Minibinder design against an ArsR family transcriptional regulator

The binder covered a mostly helical surface on an ArsR family transcriptional regulator from Maricaulaceae, formed by two separate stretches of the target chain and their adjoining loops. The starting design was a helical minibinder of 72 residues.

Target sequence: MNDHDAATRLSTLAHDVRLRVFRTVMSAGPAGMPASKIADAVEISRNNLSAHLNIFLQAGLMDVEPSGRQRIYRINLTAVSDTIGYLVADCCQGHPEVCDALGKHLRTSC

Starting binder: SSMEEIRERAARILRELIEEMERAGERGELYRILRRLLRAIESGRIESEELIAVAIALAEAFYEYFEEESSS

Backbone model:
Amino acid sequence: MNDHDAATRLSTLAHDVRLRVFRTVMSAGPAGMPASKIADAVEISRNNLSAHLNIFLQAGLMDVEPSGRQRIYRINLTAVSDTIGYLVADCCQGHPEVCDALGKHLRTSC
Amino acid sequence: SSMEEIRERAARILRELIEEMERAGERGELYRILRRLLRAIESGRIESEELIAVAIALAEAFYEYFEEESSS
């Protein structure tokens, strides 16, 4: 993940409403959550929520999948892993197996 | 100062998550990432209150998703 992608994702999350949305969808686990339930839990309008969800989709922090008439949103776990790895931008400390695993998700250097 | 209090609270949250992983015997890659994040917060490498809040939210996302994966 390059600096631009990291900045986009961190900026997306550095917003009080979006953090509440993110945590709400996170609480649903891998099954995800339909937009109507997210709006109810965060207590914002569907239009306001739709703008925020689009920002998450553009940043790659969430995925969306249709399920009947609903759209189900879930956390993109790879994007979360990449973003945490960027924040800790550290060498693998001589552990090649850690570098191999992180290297698949990180583009940072020591 | 207010920034030091934010760091202390964030570090407490991460330590609790890490300890729960240790009690569960989970010491894989996610565990190592969370420990590195804790060190980054404690060392002051993450200097923004907003970024610390983001880091905590991301850590909690890992923990909850990891737990959901394990229980399914």

All structures and binding outcomes here were predicted from modeled interfaces, not measured. Each trial made one or two swaps in the parent sequence, meaning the best design up to that point, and was compared with it.

Trial 1. Swapping L to R at position 51 and F to H at position 62 gave a predicted loss. Both sat in the binder's third helix, where F62 had rested against target L77, S81 and I84 and L51 had grazed target L10. The variant could not be placed reliably. Polar side chains probably suited these largely nonpolar surroundings poorly, though neither swap was tested alone.

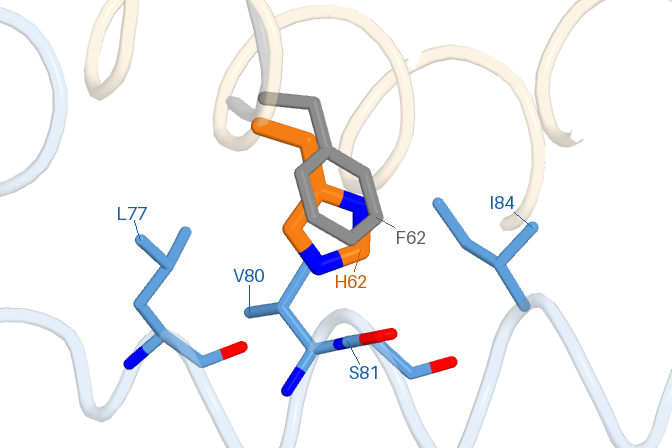
F to H at position 62, overlaid on the earlier pose, with the old side chain gray, the new one orange and target L77, V80, S81 and I84 blue. Only one of the repeated predictions is pictured each time, with dashes for its possible hydrogen bonds; the text counts only contacts that most of the models share.

Trial 2. With E to V at position 60, the design was expected to be a weaker binder. This third-helix glutamate had formed a salt bridge with target R23 and touched target M26. No dependable pose emerged, but valine cannot pair with arginine's charge, which plausibly explained the loss.

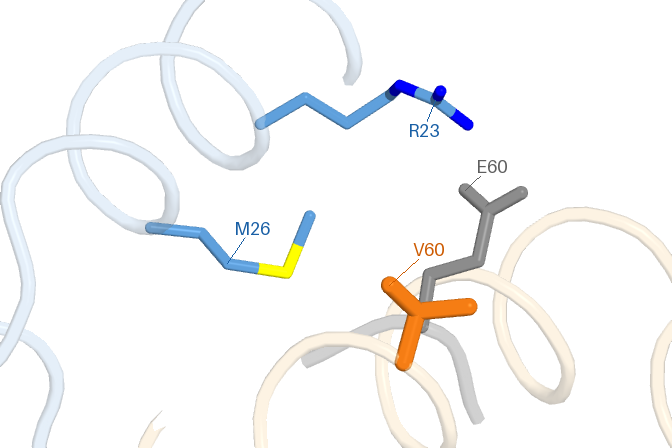
E to V at position 60, beside target R23 and M26.

Trial 3. I to F at position 46 and E to D at position 64 left predicted binding about the same. In a binder loop, F46 reached target L87, where isoleucine had made no lasting contact. In the third helix, the shorter D64 lost touch with target M26, as did binder E60. The changes may have offset each other, and the parent sequence stayed.

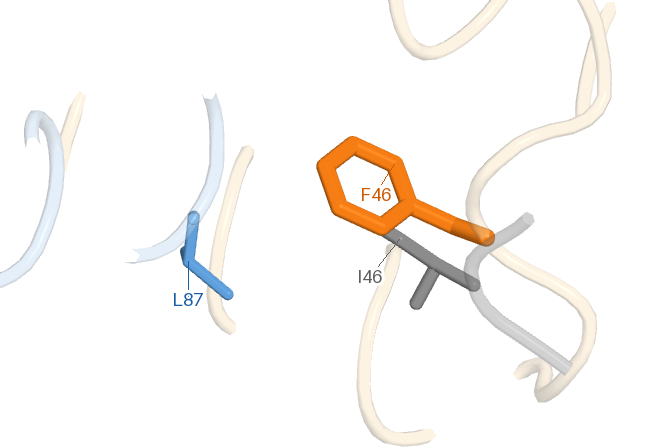
I to F at position 46, beside target L87.

Trial 4. A predicted loss followed R to L at position 36 and L to W at position 37. Both original residues lay in the second helix against target V88. Tryptophan may have been too bulky there, although the variant's placement was too uncertain to show a clash.

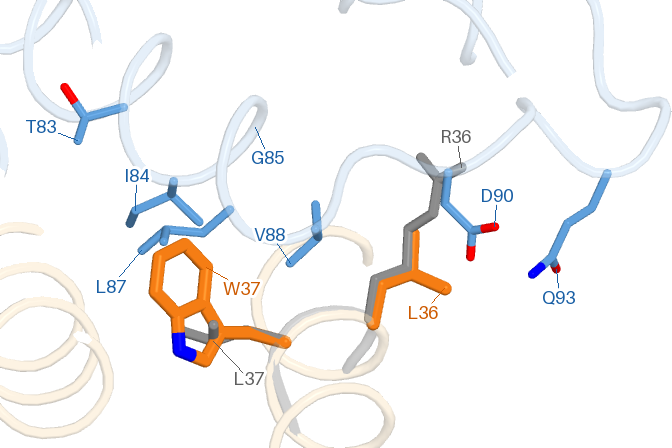
R to L at position 36 and L to W at position 37, overlaid on the earlier pose near target I84, L87 and V88.

Trial 5. R to L at position 36 and A to G at position 61 produced a predicted gain, and both entered the parent sequence. Binder L36 kept the contact with target V88. In the third helix, A61 had pressed on target F22 and M26, whereas glycine only brushed target R23 and M26. Nearby, binder E64 gained a salt bridge to target R23, binder E60 shifted its packing from target M26 to R23, and binder F62 reached M26. Binder L58 lost target V80 and T83. Removing a methyl group may have let the helix settle differently, but leucine's nonpolar match to valine could also have contributed.

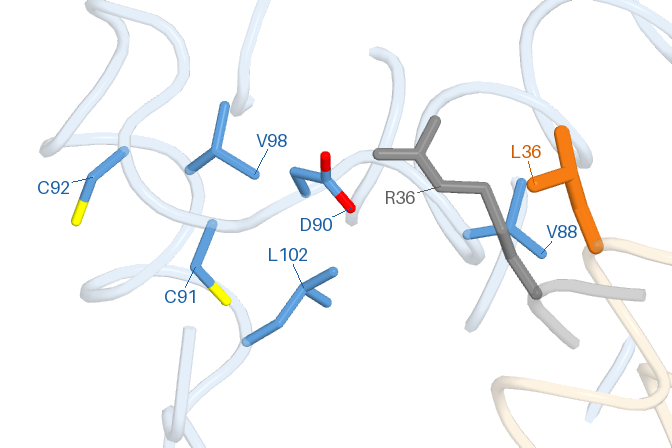
R to L at position 36, with target V88, D90 and C91 among the residues shown.

Trial 6. The variant with R to P at position 45 and L to E at position 51 was expected to bind more weakly. In the binder loop, proline met target C91 in place of arginine's light contacts with target V88, A89 and D90. Binder L51 had lain against target L10, while E51 met target L87. Binder L37 also lost target V88, although binder E64 gained target S27. Putting a charge beside leucine and loosening the second helix's packing were both plausible costs.

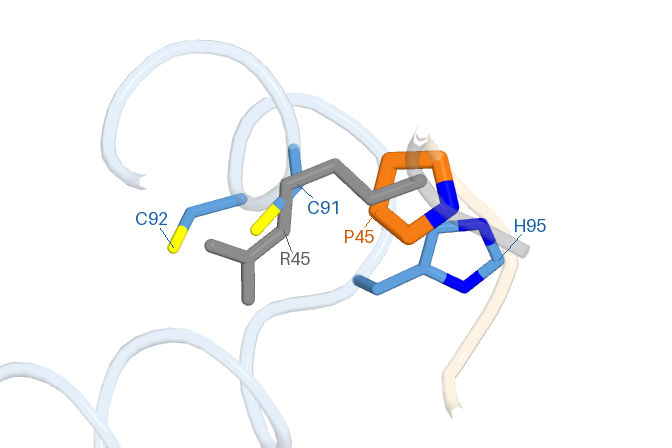
R to P at position 45, with the old binder overlaid on the new pose near target C91, C92 and H95.

Trial 7. A to L at position 57 and F to E at position 62 brought a large predicted loss. Along the third helix, A57 had sat against target R23, and F62 against target M26, L77, V80 and I84. The model found no convincing arrangement for the variant. Burying a carboxylate in that hydrophobic patch was a likely penalty, and the larger leucine may have added crowding.

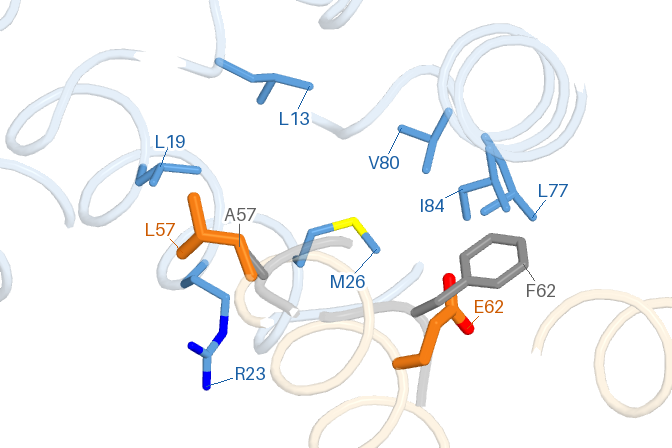
A to L at position 57 and F to E at position 62, overlaid on the earlier pose near target R23, M26, L77, V80 and I84.

Trial 8. After Y to I at position 65, the design was expected to be a much weaker binder. The tyrosine, late in the third helix, had spanned target M26, G29, P30, I75 and L77. Isoleucine is hydrophobic but short and branched, so it probably could not cover the same area. Its own contacts remained uncertain.

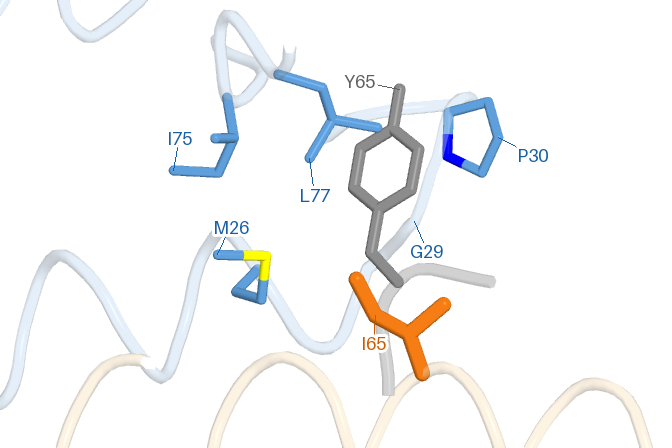
Y to I at position 65, among target M26, G29, P30, I75 and L77.

Trial 9. Two loop swaps, I to F at position 46 and E to A at position 47, gave a predicted loss. Binder F46 kept target L87 and added L106. Binder A47 made a backbone hydrogen bond with target H105, where glutamate had had no stable partner, and binder L58 regained target V80. However, target R23 lost its salt bridge to binder E64 and its packing with binder E60, and binder F62 left target M26. The new peripheral contacts apparently did not repay these central losses.

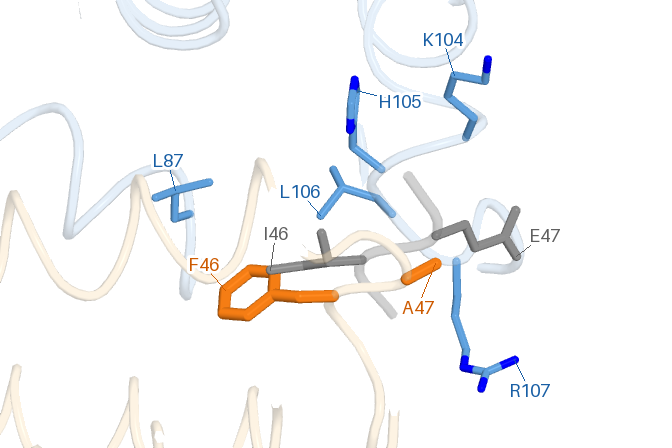
I to F at position 46 and E to A at position 47, near target L87, H105 and L106.

Trial 10. Predicted binding fell sharply with G to T at position 44 and E to I at position 64. Isoleucine could not keep binder E64's salt bridge with target R23. Binder G44 had no persistent target contact, but its loop may have needed glycine's flexibility. With two swaps and no trustworthy pose, the cause stayed open.

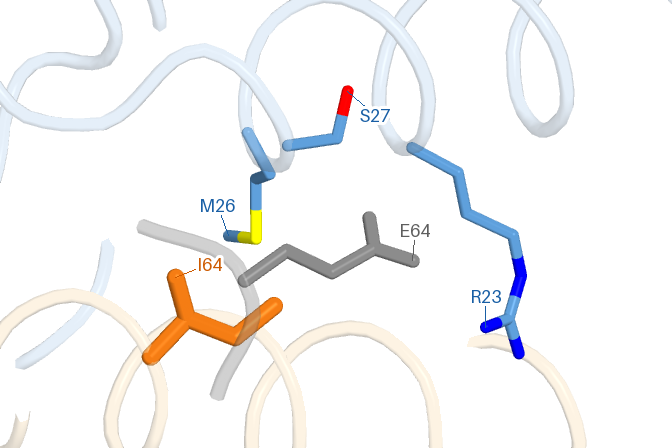
E to I at position 64, near target R23, M26 and S27.

Trial 11. E to P at position 47 caused a large predicted loss. This loop glutamate had not consistently touched the target, and the variant could not be positioned with confidence, so contacts did not explain the result. Proline's restricted backbone may have distorted the loop leading into the third helix.

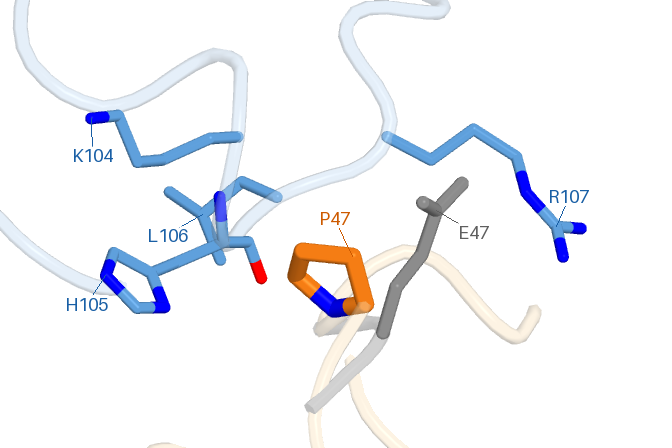
E to P at position 47, overlaid on the earlier pose near target K104, H105, L106 and R107.

Trial 12. With A to K at position 53 and S to Q at position 72, the design was expected to be a stronger binder, and it became the parent sequence. In the third helix, A53 had grazed target L19, and lysine lightly touched target D16 as well. Neither residue at the binder's terminal position 72 held a target contact, while binder E64 gained target S27. Attraction between lysine and aspartate may have helped, but no salt bridge appeared between them and the swaps were not separated.

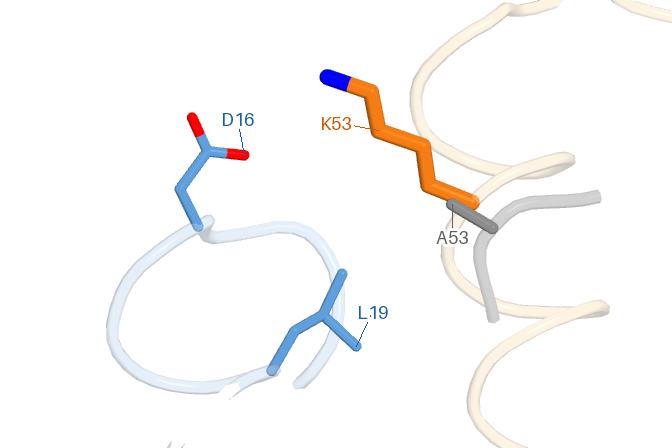
A to K at position 53, beside target D16 and L19.

Trial 13. A large predicted loss came from Y to R at position 65. The tyrosine had covered target M26, G29, P30 and L77, and the arginine variant had no reliable pose. Arginine offered length but put a charge against a nonpolar patch. Together with trial 8, this suggested that the site favored a broad aromatic ring.

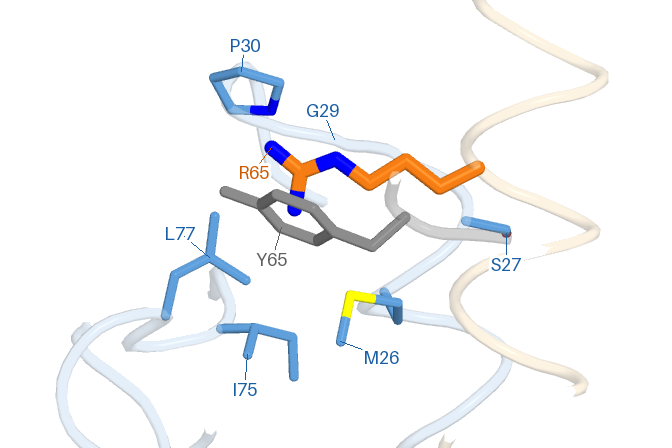
Y to R at position 65, near target M26, G29, P30 and L77.

Trial 14. L to M at position 58 and G to R at position 61 were expected to make a far weaker binder. Binder L58 had nestled against target F22 and I84, and binder G61 had skimmed target R23 and M26. The variant's contacts were unresolved. Arginine probably crowded a spot that had held only alanine or glycine and may have repelled target R23, though methionine could have shared the blame.

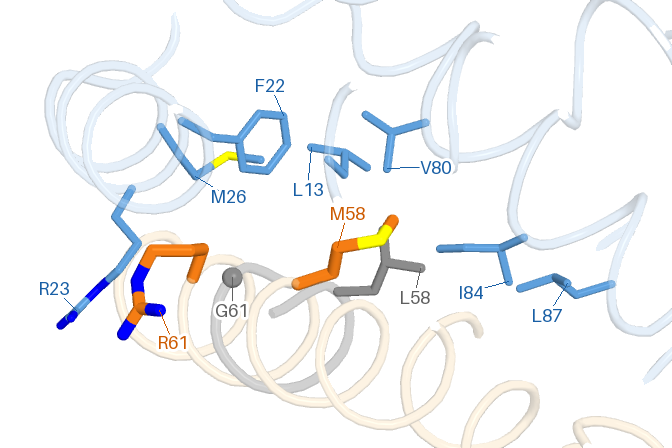
L to M at position 58 and G to R at position 61, near target F22, R23, M26 and I84.

Trial 15. F to L at position 62 gave a predicted gain and was carried forward. Phenylalanine had contacted target M26, L77, V80 and I84, of which leucine kept only V80. Binder L58 regained target L13, while binder E60 lost its packing against target R23. The contacts alone did not explain the gain. A smaller side chain that stayed hydrophobic, unlike the histidine and glutamate tried earlier, may have let the helix sit more comfortably.

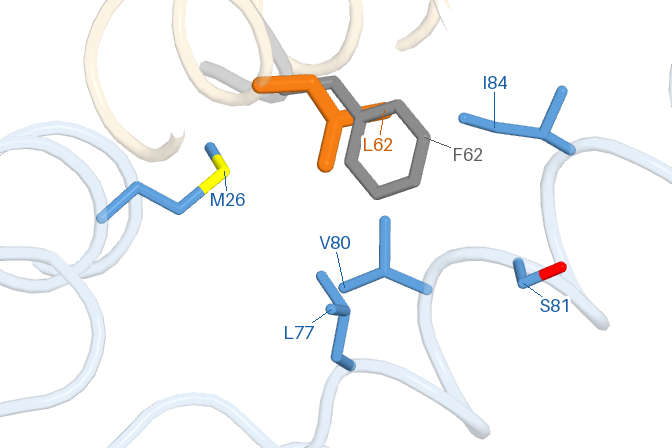
F to L at position 62, among target M26, L77, V80, S81 and I84.

Trial 16. Swapping E to D at position 64 and E to L at position 68 led to a predicted loss. Binder D64 kept the salt bridge with target R23 but lost target S27. Near the end of the third helix, L68 kept target A28 but lost G29, while binder L62 gained target M26. Reduced coverage of this edge may have mattered. The same swap at position 64 had been part of neutral trial 3, but with a different partner swap and parent sequence.

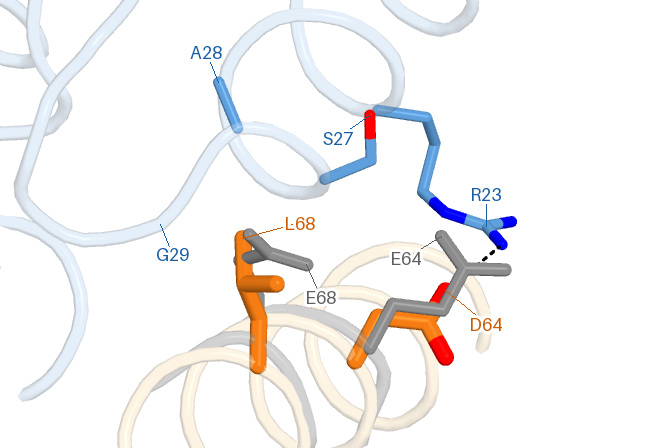
E to D at position 64 and E to L at position 68, near target R23, S27, A28 and G29.

The best design came from trial 15 and was expected to be a far stronger binder than the start. It carried R to L at position 36, A to K at position 53, A to G at position 61, F to L at position 62 and S to Q at position 72.

Final binder: SSMEEIRERAARILRELIEEMERAGERGELYRILRLLLRAIESGRIESEELIKVAIALAEGLYEYFEEESSQ

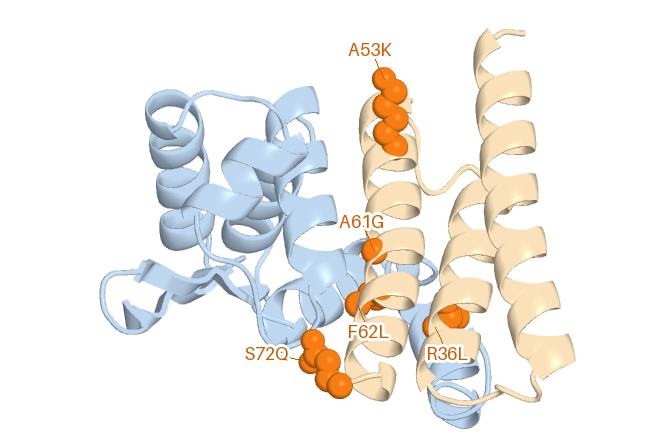
The final complex, with the target pale blue, the binder pale orange and the side chains that differ from the start as orange spheres.

The predictions favored a hydrophobic binder face with charged partners along its edge. In the third helix, V54, L58 and L62 covered target L13, A14, F22, M26, V80 and I84, with leucine preferred over phenylalanine at position 62. In the second helix, aliphatic I33, L36 and L37 covered target I84 and V88. The models also favored tyrosine at binder position 65 against target M26, G29, P30 and L77, and glutamates at positions 60 and 64 paired with target R23. Glycine at position 61 and lysine at position 53 had support only from paired swaps.

Single swaps argued against valine at binder position 60, isoleucine or arginine at 65, and proline at 47. Less directly, the predictions disfavored polar residues at positions 51 and 62, and added bulk at 37, 57 and 61.